Biochemist: The target is a PLAT domain-containing protein from Alphaproteobacteria: MPKLTSARITFQTGDDDKRKESSLDIAVRDKSDQLVARAVDSYGLFDNNTVNGPFDLEILDPVDISRVKMGGSLVLSWTPWAGGIGNTDEWHFSLALDLAFADGEHVAIQEDGLRLTAGQPTLTFGL

The starting binder is a nanobody of 113 residues: QVQLQESGGGLVQAGGSLRLSCAASGNSDDFLVMGWYRQAPGKEREFVAAILLSGITFYADSVKGRFTISRDNAKNTVYLQMNSLKPEDTAVYYCASINSGYWGQGTQVTVSS

Co-folded model of the target and the binder:
């Protein structure tokens, strides 16, 4: 079975930016909830109305497509900036994840209208 | 290196349409995320639309439903179909390789009221 060769994510920021002080934890898991690919980085500022990426995830387990398709997940978490009065940091965005396999197959998702907040710091999506 | 050549700009009445083209040449790794930005006089350059090599698209809220970005990978060309144009769409439109930071020279779009 052809193996995972790359995992890339691209973000479009809407009307509420991602501050340079916040960090992202981007994990791809297979259908048995095993970690397949991951990136943890601040990536700096994603200003309002910008597109940032694609960012590469480190491939930790180059699984075949059957391990991910229809049962795998993308888990996106952030550690928001905790400073300032009112300290309700939010990031409004859309994302595209693309997993490429050695035979030229892809598993891809696009999710629009997303929010990460201090109160909801993790989003999970089915692949 | 990377070269981006825009075309298709011009003068159009409000409610009208234009189609911009961007011919790209260079290393394929420089074209993973292609897109359009625009800059009106006295304003900052702003994002309009982006398209990934896979065909996935992103749009600024101000153009959703009116503009469509597309690409022809065989011709290495990116298009922006602009419908229902408004005077506030008047700007120089720049083709960009977003992932590598290269820009075209821009094409003027003027929408008269």
């Amino acid at each position: 079975m052809p193996k995972l060769t790359s995992a890339r994510i691209t973000f479009q920021t809407g009307d509420d930016d991602k501050r340079k002080e916040s960090s992202l934890d981007i994990a791809v898991r297979d259908k048995s909830d095993q970690l397949v690919a991951r990136a943890v980085d601040s990536y700096g500022l994603f200003d309002n109305n910008t597109v940032n990426g694609p960012f590469d995830l480190e491939i930790l387990d180059p699984v075949d497509i059957s391990r991910v398709k229809m049962g795998g997940s993308l888990v996106l978490s952030w550690t928001p900036w905790a400073g300032g009065i009112g300290n309700t940091d939010e990031w409004h965005f859309s994302l595209a994840l693309d997993l490429a396999f050695a035979d030229g197959e892809h598993v891809a998702i696009q999710e629009d209208g997303l929010r990460l907040t201090a109160g909801q710091p993790t989003l999970t999506f089915g692949l | 290196q990377v070269q981006l050549q825009e075309s298709g700009g011009g003068l159009v009445q409000a409610g009208g349409s234009l189609r911009l083209s961007c011919a790209a040449s260079g290393n394929s790794d420089d074209f993973l995320v292609m897109g359009w930005y625009r800059q009106a006089p006295g304003k900052e350059r702003e994002f309009v639309a982006a398209i990934l090599l896979s065909g996935i698209t992103f749009y600024a809220d101000s153009v959703k439903g009116r503009f469509t970005i597309s690409r022809d990978n065989a011709k290495n060309t990116v298009y922006l179909q602009m419908n229902s144009l408004k005077p506030e769409d008047t700007a120089v439109y720049y083709c960009a390789s977003i992932n590598s930071g290269y820009w075209g020279q821009g094409t003027q779009v003027t929408v008269s009221s």

Where do they meet?

Structural biologist: All structures and binding effects here are predictions, not measurements. Numbering runs sequentially along each chain, without an antibody scheme.

The site is mostly β-strand, with target G53 and P54 in a loop. The binder's CDR1 residues L32 and V33 rest on that proline, while framework F47 and CDR3 I98 meet target V51. In CDR2, L52, I56 and F58 cover the strands around target T10 and A96, and T57 and Y59 make backbone hydrogen bonds to target Q110 and Q12, respectively. Each variant is compared with the best design so far, the reference.

Biochemist: If we make L32→R and Y59→L in the binder, do we lose affinity?

Structural biologist: Yes, predicted affinity falls sharply. The variant has no reliable pose, so its contacts are unknown. Arginine puts a charge where leucine lies against target P54, and the other mutation removes a ring at the position bonded to target Q12. Either could be responsible.

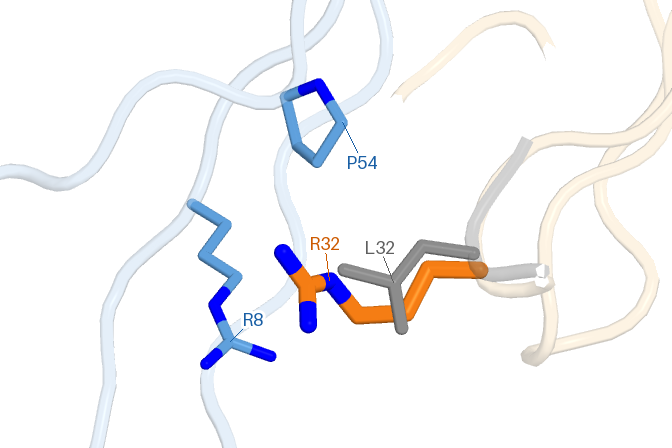
L32→R is shown with the old side chain in gray, the new one in orange, and target R8 and P54 in blue. In every panel, a dashed line is a polar contact in that particular model; the text follows the consensus of the predictions, so the two can differ.

Biochemist: Does F58→E make the binder stick better?

Structural biologist: No, predicted binding is far worse. F58 spreads across target T10, Q12, S94, L95 and A96, whereas the glutamate variant cannot be placed with confidence. Probably the ring's packing is missed, and a carboxylate is costly to bury.

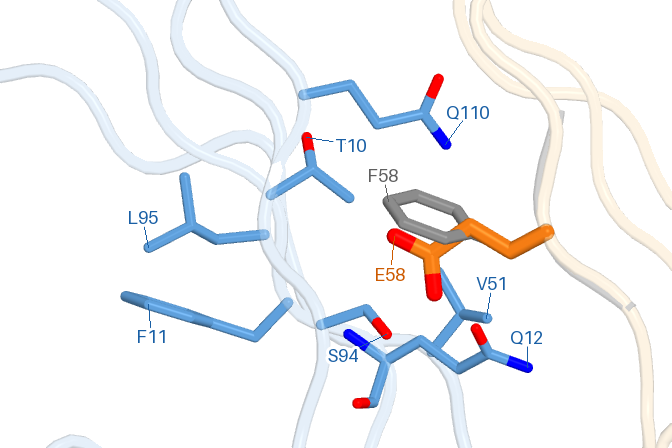
F58→E is overlaid on the reference pose near target T10, Q12 and L95.

Biochemist: Were the binder to carry I56→Q, how would it fare?

Structural biologist: Likely better than the reference. Isoleucine touches target A96 and Q110. Glutamine keeps the A96 contact and hydrogen-bonds to the backbone of target L97 and I109, which a hydrocarbon side chain cannot do. That seems to outweigh losing the bond from binder Y59 to target Q12. Q56 is carried forward.

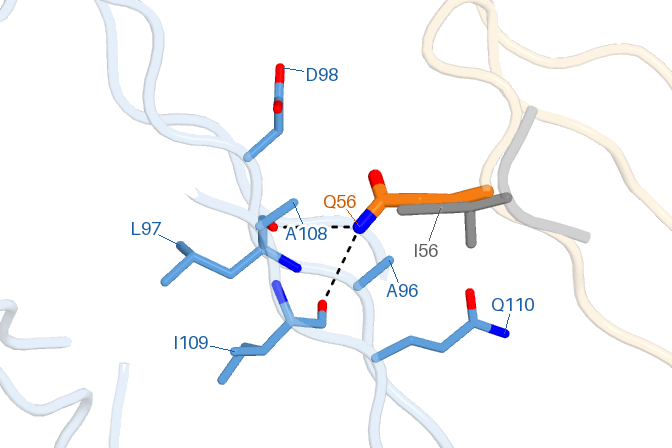
I56→Q appears with target A96, L97, I109 and Q110.

Biochemist: Rate V33→M with T57→L as a modification to binding.

Structural biologist: Very harmful, by prediction, and no convincing complex emerges. V33 only grazes target V51, G53 and P54, and methionine may be too long for that space. T57 bonds to target Q110 through backbone, which leucine could do in principle, so the old contacts do not identify the cause.

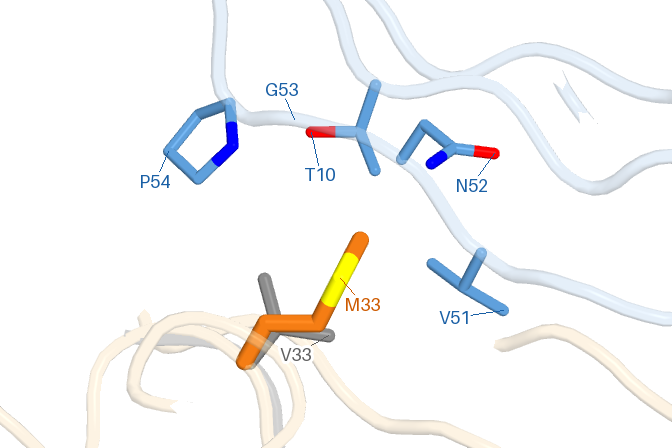
V33→M is superimposed on the reference pose beside target V51, G53 and P54.

Biochemist: Is F58→Y with I98→N a favourable change?

Structural biologist: No, it is computed to be strongly unfavourable, with no dependable pose. Both original residues touch target V51, and both replacements are more polar. They may weaken a hydrophobic patch, though their effects cannot be separated.

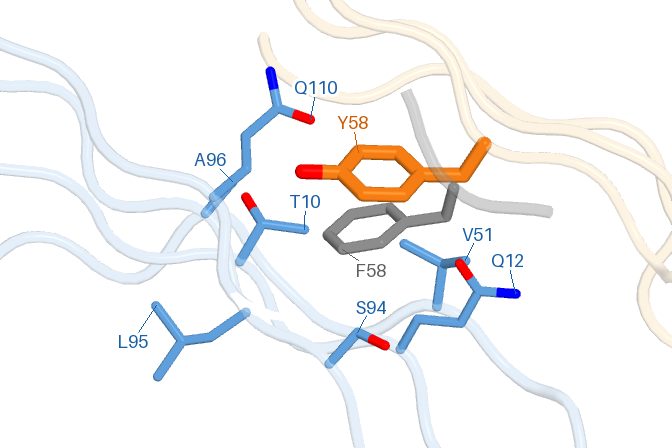
F58→Y is drawn among target T10, Q12, V51 and A96.

Biochemist: Rate L52→Y as positive, negative or null for affinity.

Structural biologist: Strongly negative, in the prediction. L52 sits against target T10, and with tyrosine the binder's placement becomes uncertain. The larger ring may be hard to accommodate among this reference's neighbouring side chains.

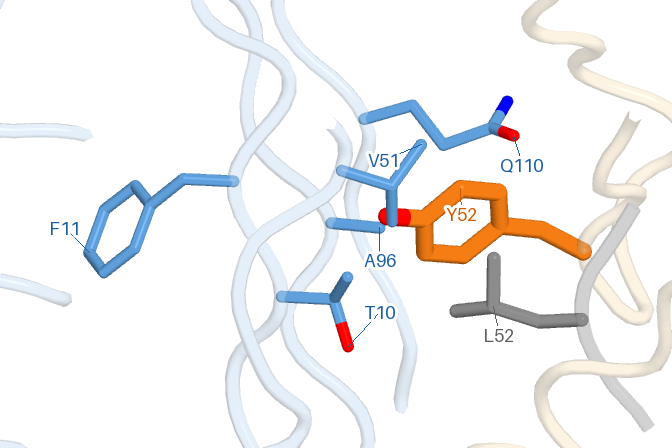
L52→Y is shown near target T10, V51 and A96.

Biochemist: If we combine L32→F with L52→Y, do we lose affinity?

Structural biologist: Yes, modelled affinity drops steeply. Rings replace the leucines touching target P54 and T10, and no trustworthy pose results. Since L52→Y alone does similar damage, this says little about F32.

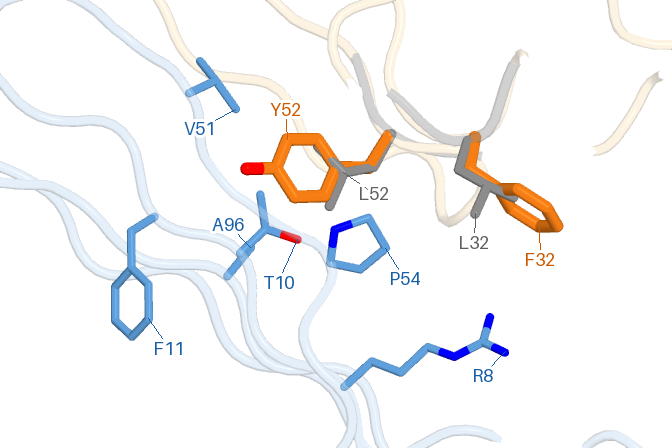
L52→Y and L32→F are laid onto the reference pose near target R8, T10 and P54.

Biochemist: Does V33→L with S54→Y make the binder stick better?

Structural biologist: Yes, predicted binding improves greatly. L33 packs against target P54, which valine only brushes. Binder S54 scarcely reaches target D98, whereas Y54 lies against target H106. Binder L52 also gains target P54, and Y59 recovers its bond to target Q12, although F47 loses target Q12 and N49, and F58 loses target S94. Both larger side chains plausibly fill gaps, but neither can take sole credit. Both join Q56 in the reference.

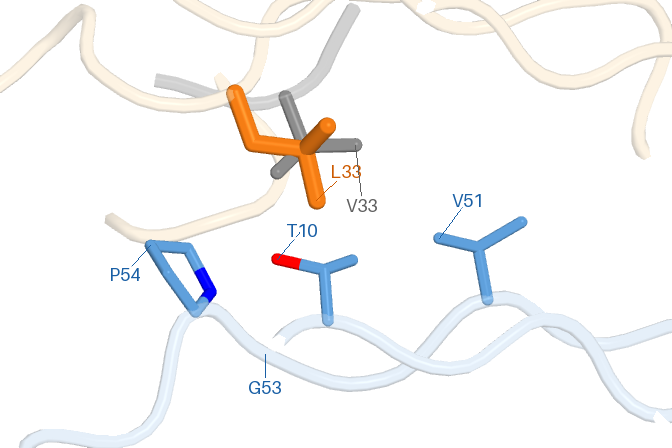
V33→L appears beside target V51, G53 and P54.

Biochemist: Were the binder to carry L33→I, how would it compare?

Structural biologist: Likely worse than the reference. Isoleucine keeps target P54 and adds V51 and G53, and binder F47, F58 and I98 gain contacts too. However, L52 leaves target P54, and Y59 loses its bond to target Q12. Branching nearer the backbone may shift how the binder sits, at a cost the extra contacts do not repay.

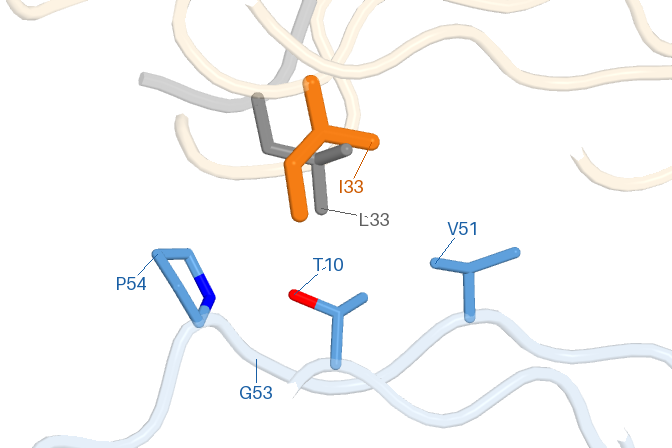
L33→I is drawn with target T10, V51, G53 and P54.

Biochemist: Rate L32→F alone as a modification to binding.

Structural biologist: Harmful, the prediction suggests. The ring extends from target P54 to R8 and D98, and binder Y54, Q56 and F58 gain contacts, while L52 loses target P54. Perhaps covering charged residues without offering hydrogen bonds is costly, or the ring displaces L52.

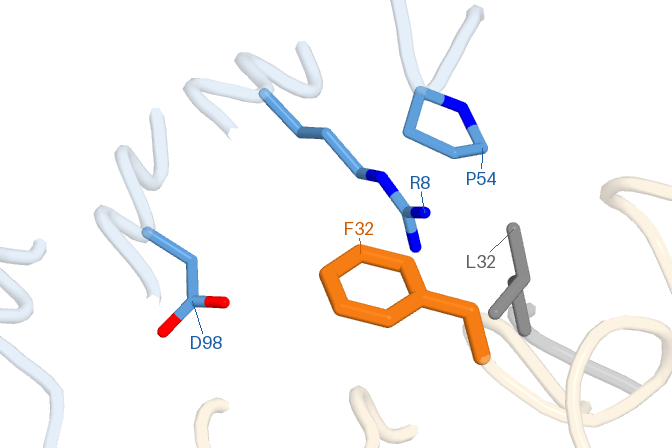
L32→F is shown with target R8, P54 and D98.

Biochemist: Is Q56→P with N99→W favourable for binding?

Structural biologist: No, it is predicted to be highly unfavourable, leaving no clear binding mode. Proline cannot reproduce glutamine's bonds to the backbone of target L97 and I109. Tryptophan adds bulk where CDR3 N99 skims target G53 and P54. Either mutation could disrupt the fit.

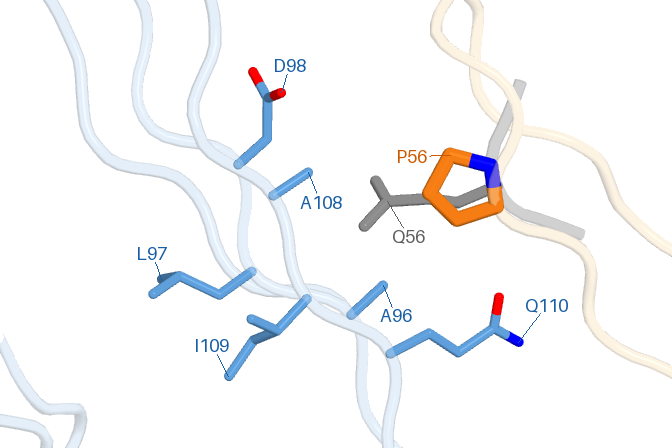
Q56→P appears near target A96, L97 and I109.

Biochemist: Rate F58→E on this reference as positive, negative or null.

Structural biologist: Negative for predicted affinity, by a wide margin. F58 now covers target T10, Q12, V51 and A96, and glutamate again yields no credible pose. The mutations acquired elsewhere apparently cannot make up for it.

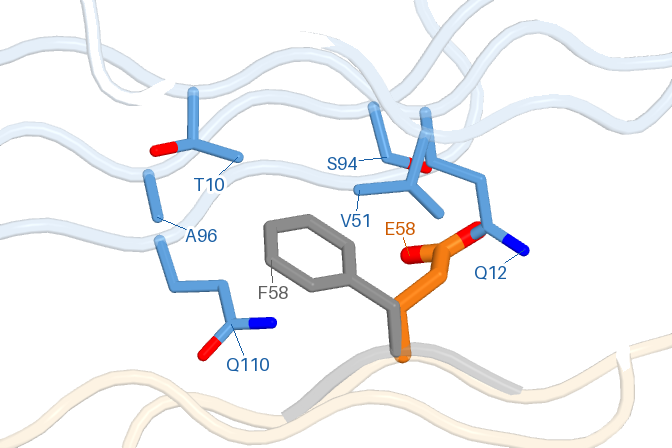
F58→E is overlaid on the reference pose among target T10, Q12, V51 and A96.

Biochemist: If we make L52→S and N99→L, do we lose affinity?

Structural biologist: Yes, a large loss is expected, and the new contacts are unresolved. Serine is probably too small to span target T10 and P54 as L52 does. The change at binder N99, at the fringe of the target loop, may also contribute.

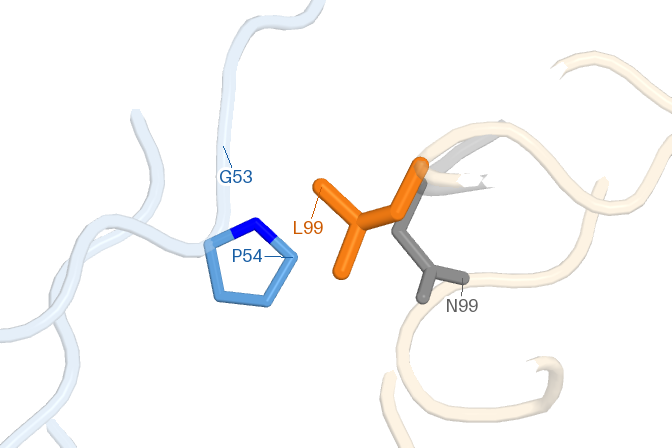
N99→L is placed on the reference pose beside target G53 and P54.

Biochemist: Does L53→R with Y54→S make the binder stick better?

Structural biologist: No, modelled binding is much worse, without a settled pose. Restoring serine removes the ring that meets target H106. Binder L53, in CDR2, has no consistent target contact, but a charge there could still matter, so the loss cannot be assigned to serine alone.

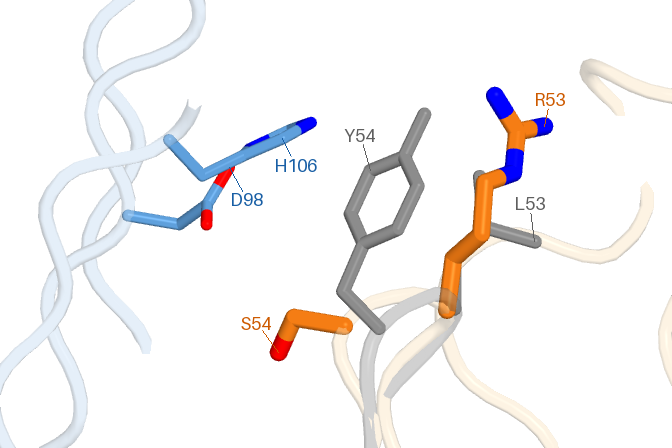
Y54→S and L53→R are superimposed on the reference pose near target D98 and H106.

Biochemist: How would a binder carrying L32→V fare?

Structural biologist: Likely worse than the reference. Leucine rests on target P54, while valine makes only glancing contact with target R8 and P54. Valine is still hydrophobic but seems too short.

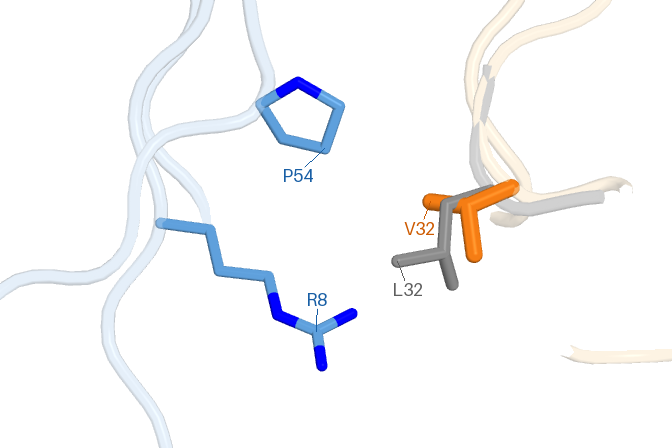
L32→V is drawn beside target R8 and P54.

Biochemist: Rate F58→P as a modification to binding.

Structural biologist: Severely harmful, as modelled, with no reliable placement. Proline gives up the aromatic cover over target T10, Q12, V51 and A96. It may also distort the backbone between binder T57 and Y59, both hydrogen-bonded to the target.

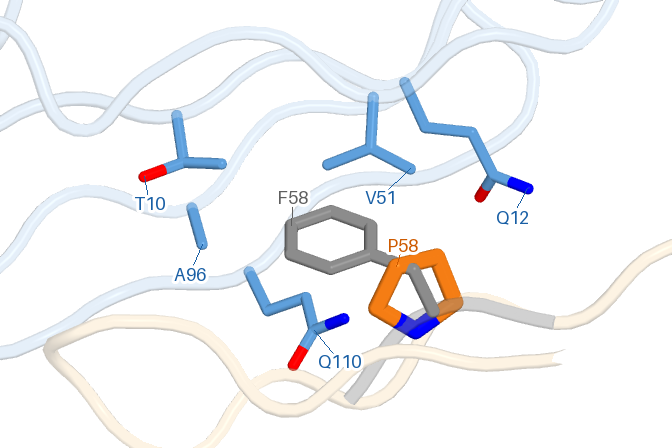
F58→P is laid onto the reference pose near target T10, Q12, V51 and A96.

Biochemist: Is Y54→K a favourable change?

Structural biologist: No, it is very unfavourable for predicted binding, and the pose is uncertain. A flexible, charged lysine probably cannot replace a flat ring against target H106. This single mutation shows that the position matters, though not how much tyrosine gains over serine.

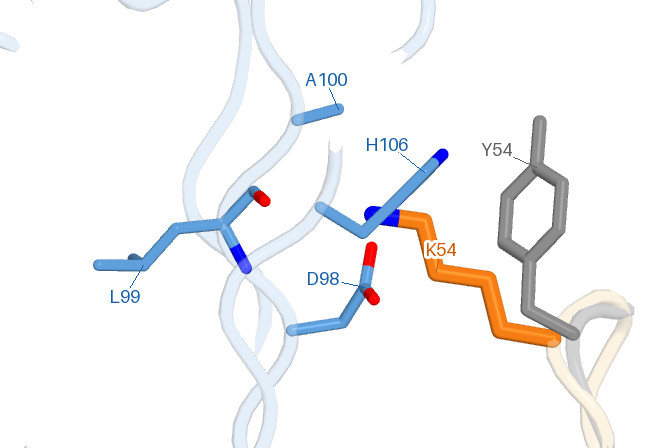
Y54→K is overlaid on the reference pose beside target D98 and H106.

Biochemist: Rate L52→Y on the current reference as positive, negative or null.

Structural biologist: Positive for predicted affinity, and it is kept. Leucine touches target T10 and P54. Tyrosine gives up T10, retains P54, and both packs against and hydrogen-bonds to target R8 and D98. Its hydroxyl can donate and accept, which suits that charged pair. The same mutation fares far worse without binder L33 and Y54, so together they may seat the binder in a way that accommodates the ring.

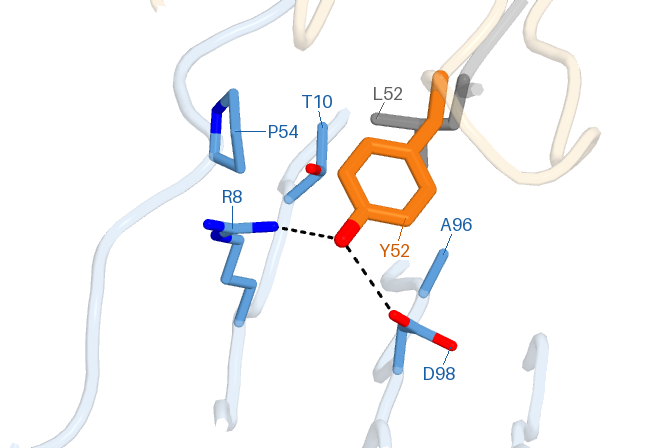
L52→Y appears with target R8, T10, P54 and D98.

Biochemist: Which design is best overall?

Structural biologist: The one carrying V33→L, L52→Y, S54→Y and I56→Q, which has a confidently modelled interface and is predicted to bind far better than the start: QVQLQESGGGLVQAGGSLRLSCAASGNSDDFLLMGWYRQAPGKEREFVAAIYLYGQTFYADSVKGRFTISRDNAKNTVYLQMNSLKPEDTAVYYCASINSGYWGQGTQVTVSS

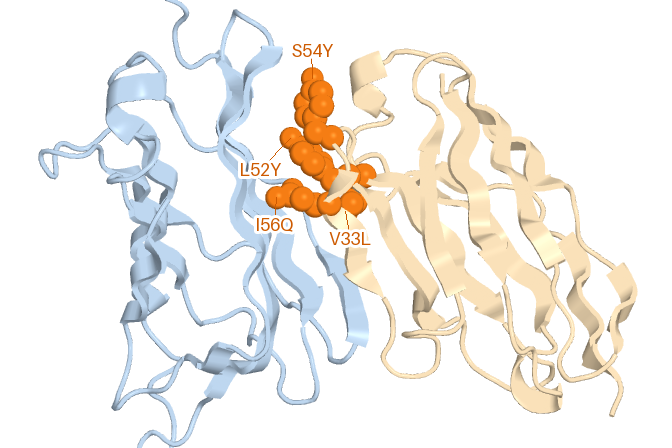
The whole final complex shows the target in pale blue and the binder in pale orange, with side chains that differ from the start as orange spheres.

Biochemist: What does this target want from a binder?

Structural biologist: The predictions favour an interface carried largely by CDR2. Binder F58 supplies a ring over target T10, Q12, V51 and A96, flanked by backbone bonds from binder T57 and Y59. Binder Q56 offers an amide to the target backbone, and Y54 an aromatic face to target H106. At binder positions 32 and 33, leucines suit target P54. With L33 and Y54 present, the binder benefits from Y52 bonding to target R8 and D98.

On the binder, the predictions argue against glutamate or proline at 58, lysine at 54, isoleucine at 33, and valine or phenylalanine at 32. Mutations that lose only in pairs remain individually unresolved. What is favoured is matching shape and hydrogen bonding over simply adding contacts, with each side chain judged alongside its neighbours.